Client: What is the starting design, and how does it sit on its target?

Consultant: It is a nanobody against NifZ, a nitrogen fixation protein from Bradyrhizobium. Every structure and binding outcome here is computed by prediction, not measured.

Client: The target sequence is: MSEPGFLKYRRGQRVKTTVDIINDGSFPNAEPDGVLLGAGVAGEIIRVAIHTDANVPIYTVDFGERLLIGCLEEEITGL

The starting nanobody is: QVQLVESGGGLAQAGGSLRLSCAASGRISEHYFMAWFRQPPGKEREFVAAGMWSIGYTYYADSVKGRFTISRDNAKNTVYLQMNSLKPEDTAVYYCAAHAIRNVDYLDEIGYWGQGTQVTVSS

Backbone model:
Amino acid sequence: MSEPGFLKYRRGQRVKTTVDIINDGSFPNAEPDGVLLGAGVAGEIIRVAIHTDANVPIYTVDFGERLLIGCLEEEITGL
Amino acid sequence: QVQLVESGGGLAQAGGSLRLSCAASGRISEHYFMAWFRQPPGKEREFVAAGMWSIGYTYYADSVKGRFTISRDNAKNTVYLQMNSLKPEDTAVYYCAAHAIRNVDYLDEIGYWGQGTQVTVSS
């Protein structure tokens, strides 16, 4: 792919989860390893970050009610 | 607080194999984003492979696909990089890293890094 920063999804894009989204421990008010969000929940991408040195995009998705969760490309799909 | 220690590096011939280990000082959550990076001589550090075992996620740099495999032991305290069909261009210091990715407060932070293990591949 010749474009710099090739990304499957973009900021502003509507997406939905394809798997349960599990707390990696970074949400201290939720159960560690607990479900933050179920599969099939829609949201809007508000930020795309390339992991430092990893060339792997992390999509911050706004699922409403200020629920902002980092998702991998494989955990979401376009609407 | 997690300390990561890499081991298993050394000298290999082209076409050979090595297995790197990344031992954590404590239990690694299966929901951490775990990755291997490498720094070739005179070059910047580059991504090699990543995994998040809670969802069965693995991802590989194009240069290592089909040759390298990232995995984790059942005790969840050691991550491996199996390196097959080694080439001289795989020569580098290899680092493992651990990141939380869910909370936006961690997206711009470098997580925990090991000290590195040298891999040298001769032709």

Which parts meet?

Consultant: Numbering is sequential along each chain. The binder's CDR3 lies against the target's Ile21 to Phe27 loop and nearby strands. CDR1 reaches target Asp33 and His51, CDR2 covers target Val56, Leu72, Glu74 and Glu75, and framework phenylalanines meet target Asp53 and Ala54. Mutations are always in the binder, and each design is compared with the template, the best so far.

Client: What do E30K and V104P do? Glu30 in CDR1 has no steady contact, and Val104 in CDR3 grazes target Thr60 and Leu68.

Consultant: Predicted affinity rises, and this becomes the template. Lys30 stays free, while Pro104 packs against both target residues and makes a backbone hydrogen bond to target Arg47. Proline may seat the loop better, though either mutation could contribute.

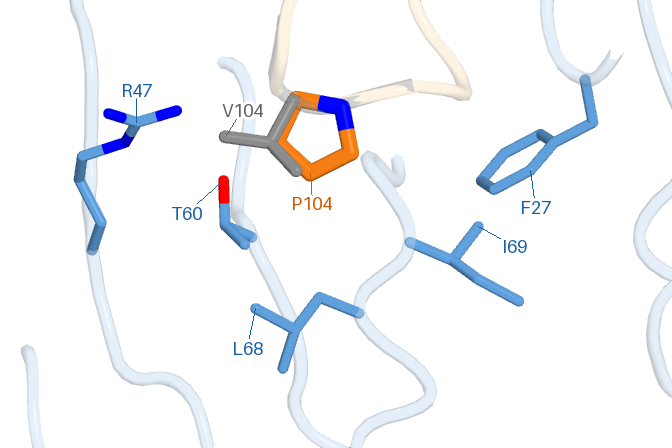
V104P near target Arg47, Thr60 and Leu68, with the old side chain gray, the new one orange and target residues blue. Dashes in these pictures mark polar contacts in a single prediction; the description keeps to bonds found in a majority of the models.

Client: And H31V with I101E? His31 rests on target Ile22 and Asp33. Ile101 packs against target Ile58 and Leu72, its backbone bonding to Asp24.

Consultant: The pair is predicted to be very harmful, and no reliable pose emerges. Glutamate probably suits that hydrophobic patch poorly, especially near the target's Asp24, but losing His31 may also matter.

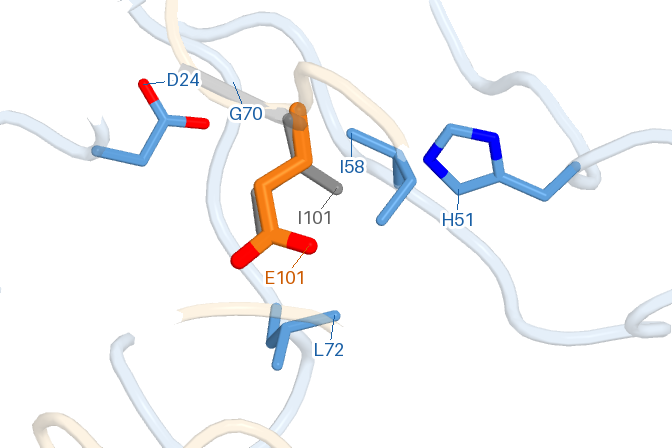
I101E near target Asp24, Ile58 and Leu72.

Client: How about S29R and Y57R? Ser29 hydrogen-bonds to target Asp33, and Tyr57 in CDR2 lies on target Leu72 and Glu74.

Consultant: They are predicted to be harmless, without gain, so the template stays. Arg29 finds no steady partner, while Arg57 forms a salt bridge with target Glu74, perhaps offsetting the lost contacts.

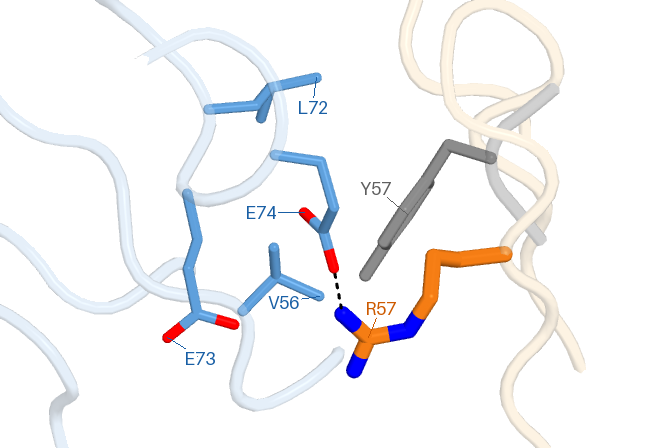
Y57R near target Leu72 and Glu74.

Client: What about M52V and Y59M in CDR2? Met52 touches target Leu72, and Tyr59 touches target Val56.

Consultant: Predicted affinity holds steady, and neither is kept. Both replacements retain those partners, suggesting that other hydrophobic side chains can do this packing.

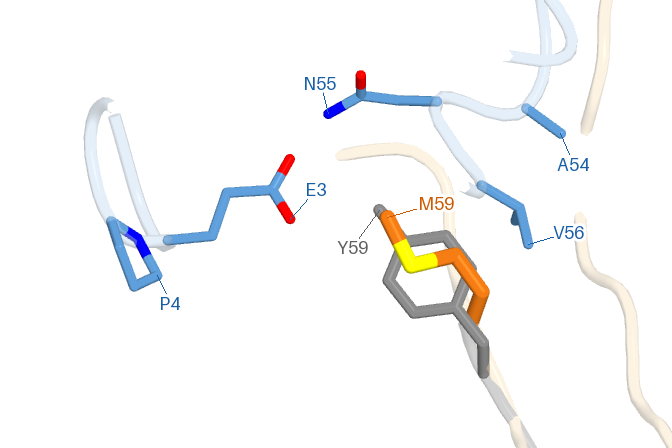
Y59M near target Ala54, Asn55 and Val56.

Client: Y57I and R102A? Tyr57 covers target Leu72 and Glu74. Arg102 packs on target Ile21, Asp24, Phe27 and Leu36, hydrogen-bonds to Ile22, Asp24 and Gly70, and forms a salt bridge with Glu75.

Consultant: Predicted affinity falls sharply, with no dependable pose. Alanine can supply neither arginine's reach nor its charge, which is the likelier cause, although Y57I is not tested alone.

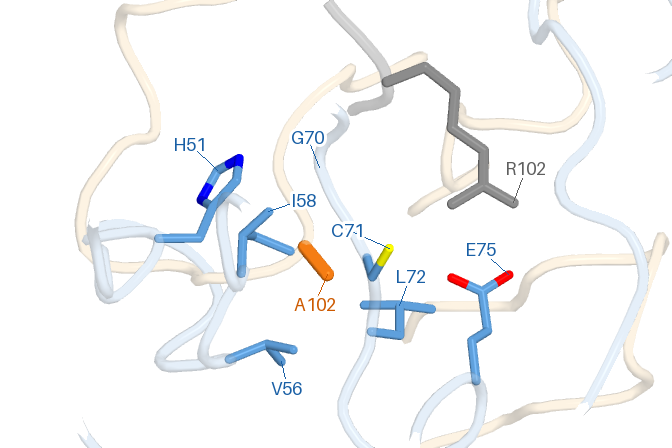
R102A laid onto the template's pose, near target Gly70, Leu72 and Glu75.

Client: What of R27W and L107Q? Arg27 forms a salt bridge with target Asp33, and Leu107 packs against target Ala49 and Ile58.

Consultant: They are expected neither to help nor to hurt, leaving the template in place. Trp27 lies against target Asp24, Pro32 and Asp33, while Gln107 only brushes the strands. The added packing may balance the losses.

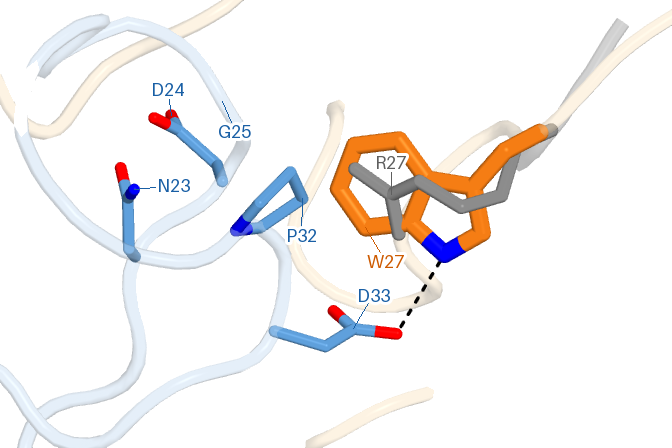
R27W near target Asp24, Pro32 and Asp33.

Client: Take I101L with N103D. Ile101 contacts target Asp24, Ile58 and Leu72. Asn103 hydrogen-bonds to target Ser26 and packs against it and Phe27.

Consultant: This design is expected to hurt. Leu101 keeps its backbone bond but loses the hydrophobic packing, and Asp103 loses the bond to the target's Ser26 backbone. Leucine's shape may fit less well, and aspartate lacks asparagine's side-chain hydrogen bond donor.

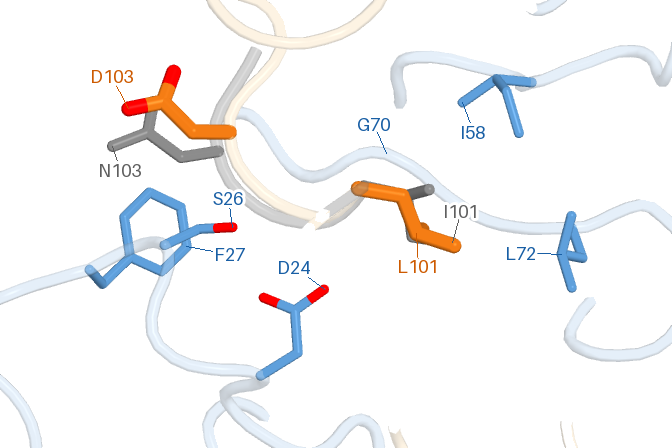
I101L and N103D near target Ser26, Phe27, Ile58 and Leu72.

Client: And Y57P with I101V, where Tyr57 meets target Leu72 and Glu74, and Ile101 meets target Asp24, Ile58 and Leu72?

Consultant: Predicted affinity barely moves, so the template stands. Both positions let go of target Leu72, but Val101 keeps the other partners, and binder Tyr59 gains a hydrogen bond to target Glu74. Valine branches like isoleucine, which may preserve the fit.

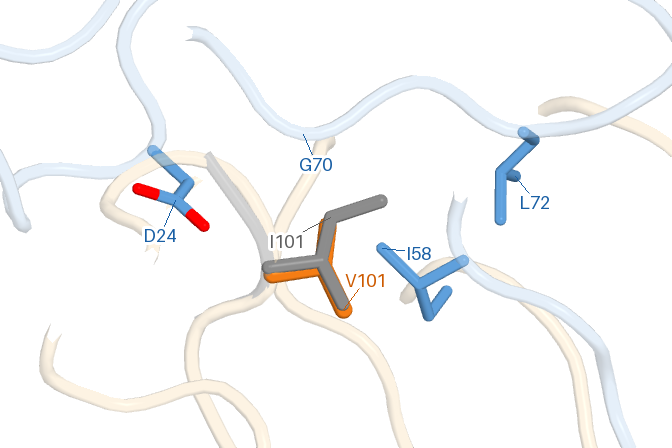
I101V near target Asp24, Ile58 and Leu72.

Client: What happens with Y57F and R102S? Tyr57 lies on target Leu72 and Glu74, and Arg102 spans the target's Ile21 loop, Gly70 and Glu75.

Consultant: The combination is predicted to be harmful. Phe57 keeps its partners and adds target Met1. Ser102 still bonds to target Asp24 and Gly70, but loses the salt bridge and much of the packing, the probable cost.

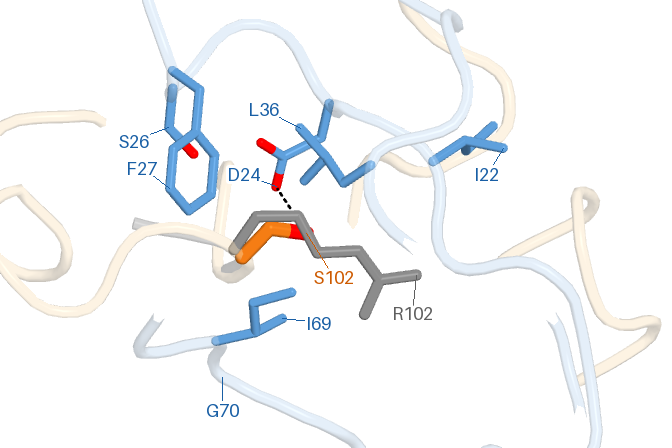
R102S near target Asp24, Phe27 and Gly70.

Client: How do M52I, D108E and G111P fare? Met52 packs against target Leu72, while Asp108 and Gly111 in CDR3 have no steady contact.

Consultant: Together they are predicted to be helpful, and all three enter the template. Ile52 still touches target Leu72, the other two stay free, and binder Tyr57 shifts toward target Ala54 and Val56. The contacts don't explain the gain, though proline might stiffen CDR3.

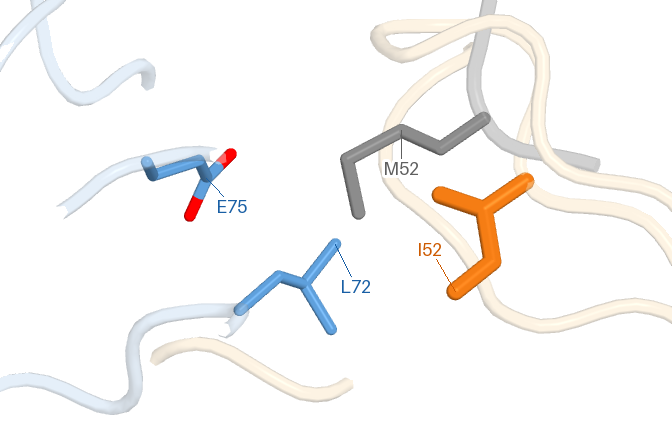
M52I near target Leu72 and Glu75.

Client: S29N and Y57P? Ser29 touches target Asp24 and bonds to Asp33. Tyr57 now bonds to the target's Ala54 backbone and packs on Val56.

Consultant: These are predicted to be harmless but no better, and are not kept. Asn29 preserves serine's contacts. Pro57 meets target Leu72 and Glu74, while binder Tyr59 picks up target Val56 and Glu74, so CDR2 seems able to redistribute its contacts.

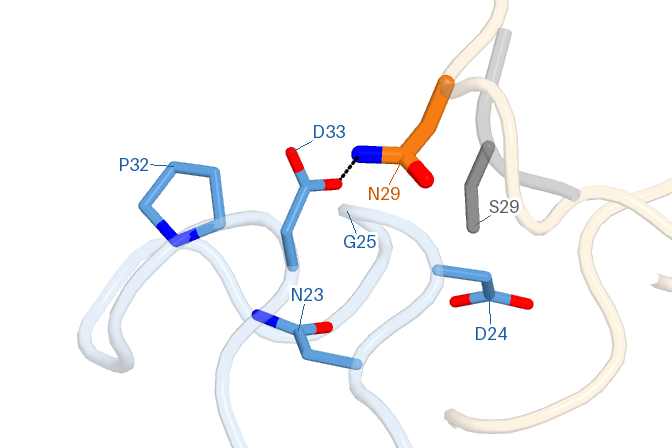
S29N near target Asp24 and Asp33.

Client: What about I52T with I101R? Both isoleucines touch target Leu72, and Ile101 also contacts target Ile58 and Asp24.

Consultant: Predicted affinity falls. Both replacements still touch target Leu72, and Arg101 gains a salt bridge to Glu75 but leaves Ile58. A new charge pair apparently cannot repay making these hydrophobic positions polar.

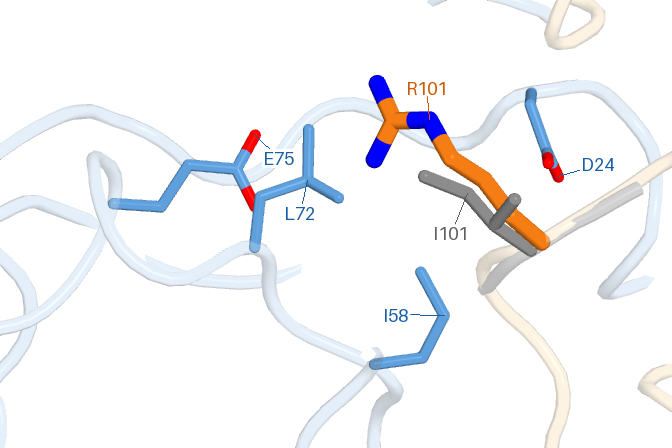
I101R near target Ile58, Leu72 and Glu75.

Client: And I52F, R102L and L107S? Ile52 rests on target Leu72, Leu107 on target Ile58, and Arg102 has its network around target Asp24, Gly70 and Glu75.

Consultant: They are expected to hurt badly, and the model finds no convincing pose. Leucine cannot reproduce arginine's polar side-chain bonds, a plausible cause, but the other two mutations may share the blame.

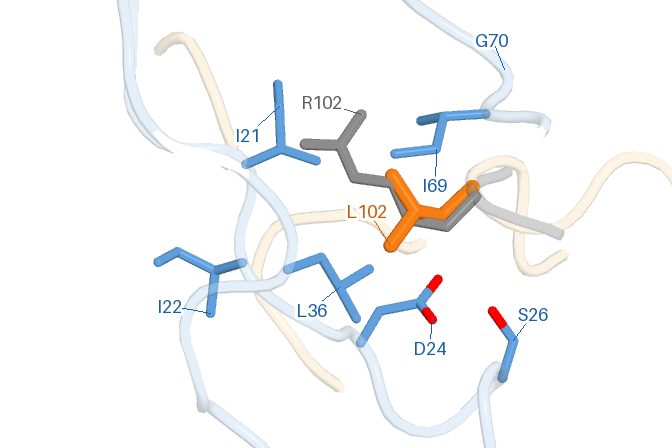
R102L near target Ile22, Asp24 and Gly70.

Client: How about Y32W and Y106T? Tyr32 in CDR1 packs against target Asp24, and Tyr106 against target Ser26.

Consultant: This pair is expected to help and becomes the template. Trp32 keeps the packing and adds a hydrogen bond to the target's Asp24 backbone, while Thr106 has no steady contact. The indole's donor may account for the gain, though the mutations are not separated.

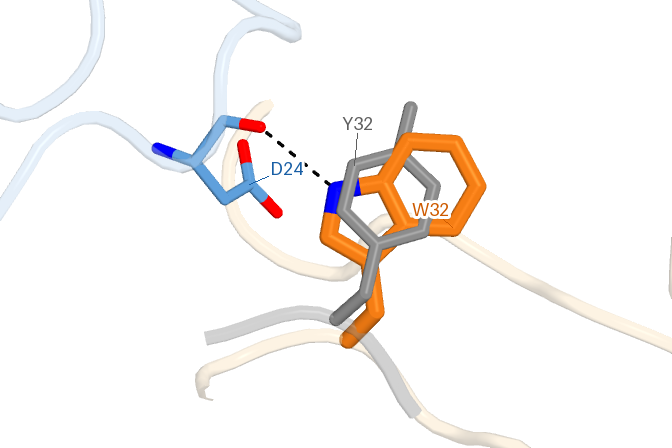
Y32W beside target Asp24.

Client: What do I101P and P104T do? Ile101 bonds to target Asp24 and packs on Ile58 and Leu72. Pro104 touches target Thr60 and Leu68.

Consultant: Predicted affinity rises, and both are carried forward. Pro101 loses the backbone bond but keeps both hydrophobic partners. Thr104 makes a backbone bond to target Arg47 and packs on Thr60 and Ile69. Moving the proline may shape the loop more favorably.

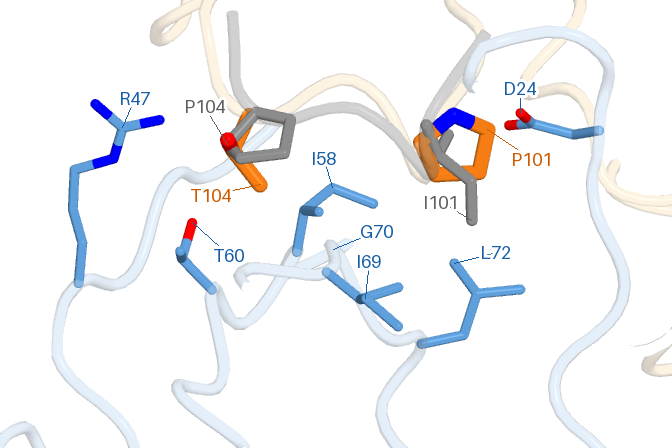
I101P and P104T near target Arg47, Ile58, Thr60, Ile69 and Leu72.

Client: F33S with Y57W? Phe33 packs on target His51, Ala54 and Val56, and Tyr57 bonds to target Ala54 and touches Val56.

Consultant: A large fall in affinity is predicted. Ser33 has no steady contact, and Trp57 loses the hydrogen bond, resting on target Met1 and Val56. Removing one ring probably leaves a gap, while enlarging the other may displace CDR2.

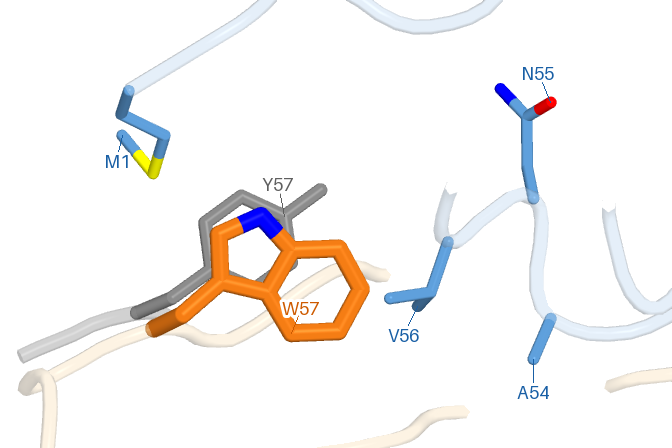
Y57W near target Met1, Ala54 and Val56.

Client: And Y59W with R102N? Tyr59 now lies on target Asp53 and Ala54, and Arg102 still links the target's Ile21 loop to Gly70 and Glu75.

Consultant: These are predicted to be very harmful. Asn102 bonds to target Asp24 and Gly70 but loses Ile21, Ile22 and Glu75. Trp59 reaches target Met1, Ala54 and Val56, while binder Tyr57 loses its bond to Ala54. Asparagine's short, uncharged side chain is the likelier culprit.

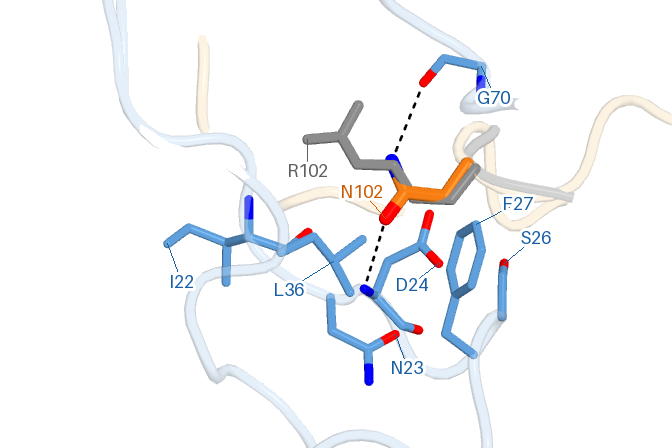
R102N near target Asp24, Phe27 and Gly70.

Client: What of A100G and T104N? Ala100 grazes target Asp24 and Ser26, while Thr104 contacts target Arg47, Thr60 and Ile69.

Consultant: Predicted affinity falls steeply. Gly100 remains marginal, Asn104 trades all those partners for target Ile58, and binder Pro101 leaves target Leu72. Glycine may loosen the loop, and asparagine may fit the strands poorly.

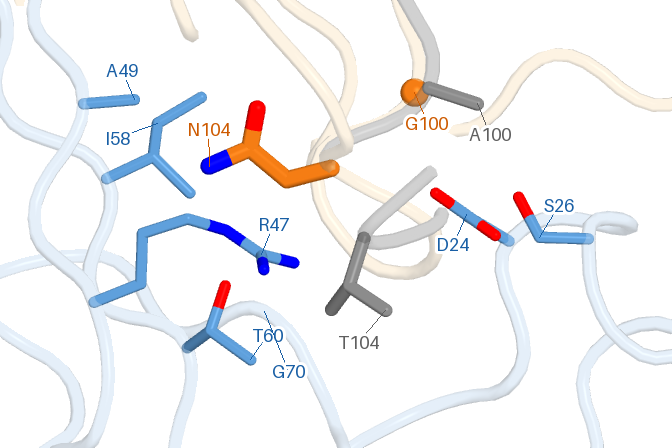
A100G and T104N near target Asp24, Arg47, Ile58 and Thr60.

Client: How about A50G and Y57W? Ala50 brushes target Ala54, and Tyr57 bonds to that residue's backbone and packs on target Val56.

Consultant: They are expected to hurt greatly. Gly50 has no steady contact, and Trp57 again swaps the hydrogen bond for packing on target Met1. Its presence in two poor designs suggests that tryptophan is too bulky here, though it never appears alone.

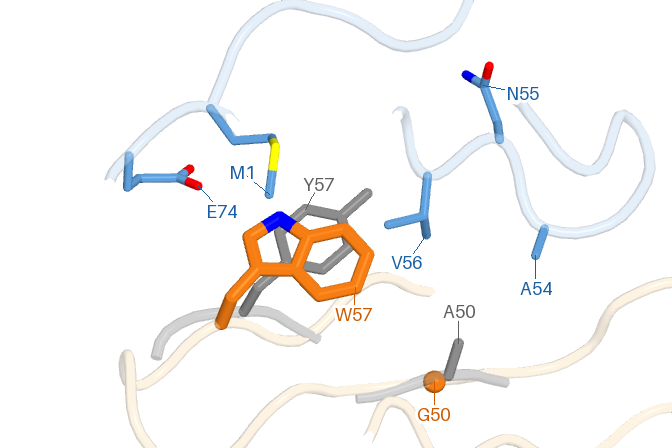
A50G and Y57W near target Met1, Ala54 and Val56.

Client: Which design comes out best?

Consultant: The template carrying E30K, Y32W, M52I, I101P, V104T, Y106T, D108E and G111P. Its predicted affinity is far above the start's, and its interface is confidently modelled.

Its sequence is: QVQLVESGGGLAQAGGSLRLSCAASGRISKHWFMAWFRQPPGKEREFVAAGIWSIGYTYYADSVKGRFTISRDNAKNTVYLQMNSLKPEDTAVYYCAAHAPRNTDTLEEIPYWGQGTQVTVSS

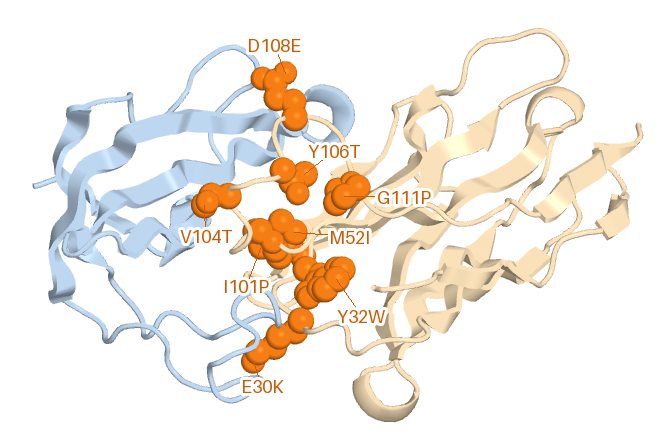
The final complex, with the target pale blue, the binder pale orange and side chains that differ from the start as orange spheres.

Client: So what does this target want from a binder?

Consultant: The predictions favor Arg102 above all, long and positive enough to join the target's Ile21 loop to Gly70 and Glu75. Beside it, they favor compact, nonpolar proline, isoleucine or valine at 101 over target Ile58, Asn103 against target Ser26, and threonine or proline at 104 near target Arg47 and Thr60.

Elsewhere they favor Trp32 bonding to target Asp24, Phe33 over target His51 and Val56, and a medium-sized hydrophobic residue at 52 against target Leu72. Binder positions 27, 29 and 57 look more tolerant.

They argue against replacing Arg102, placing charge at 101, putting tryptophan at 57, or cutting Ala50 or Ala100 to glycine. Since the mutations always come in groups, each of these preferences is an inference.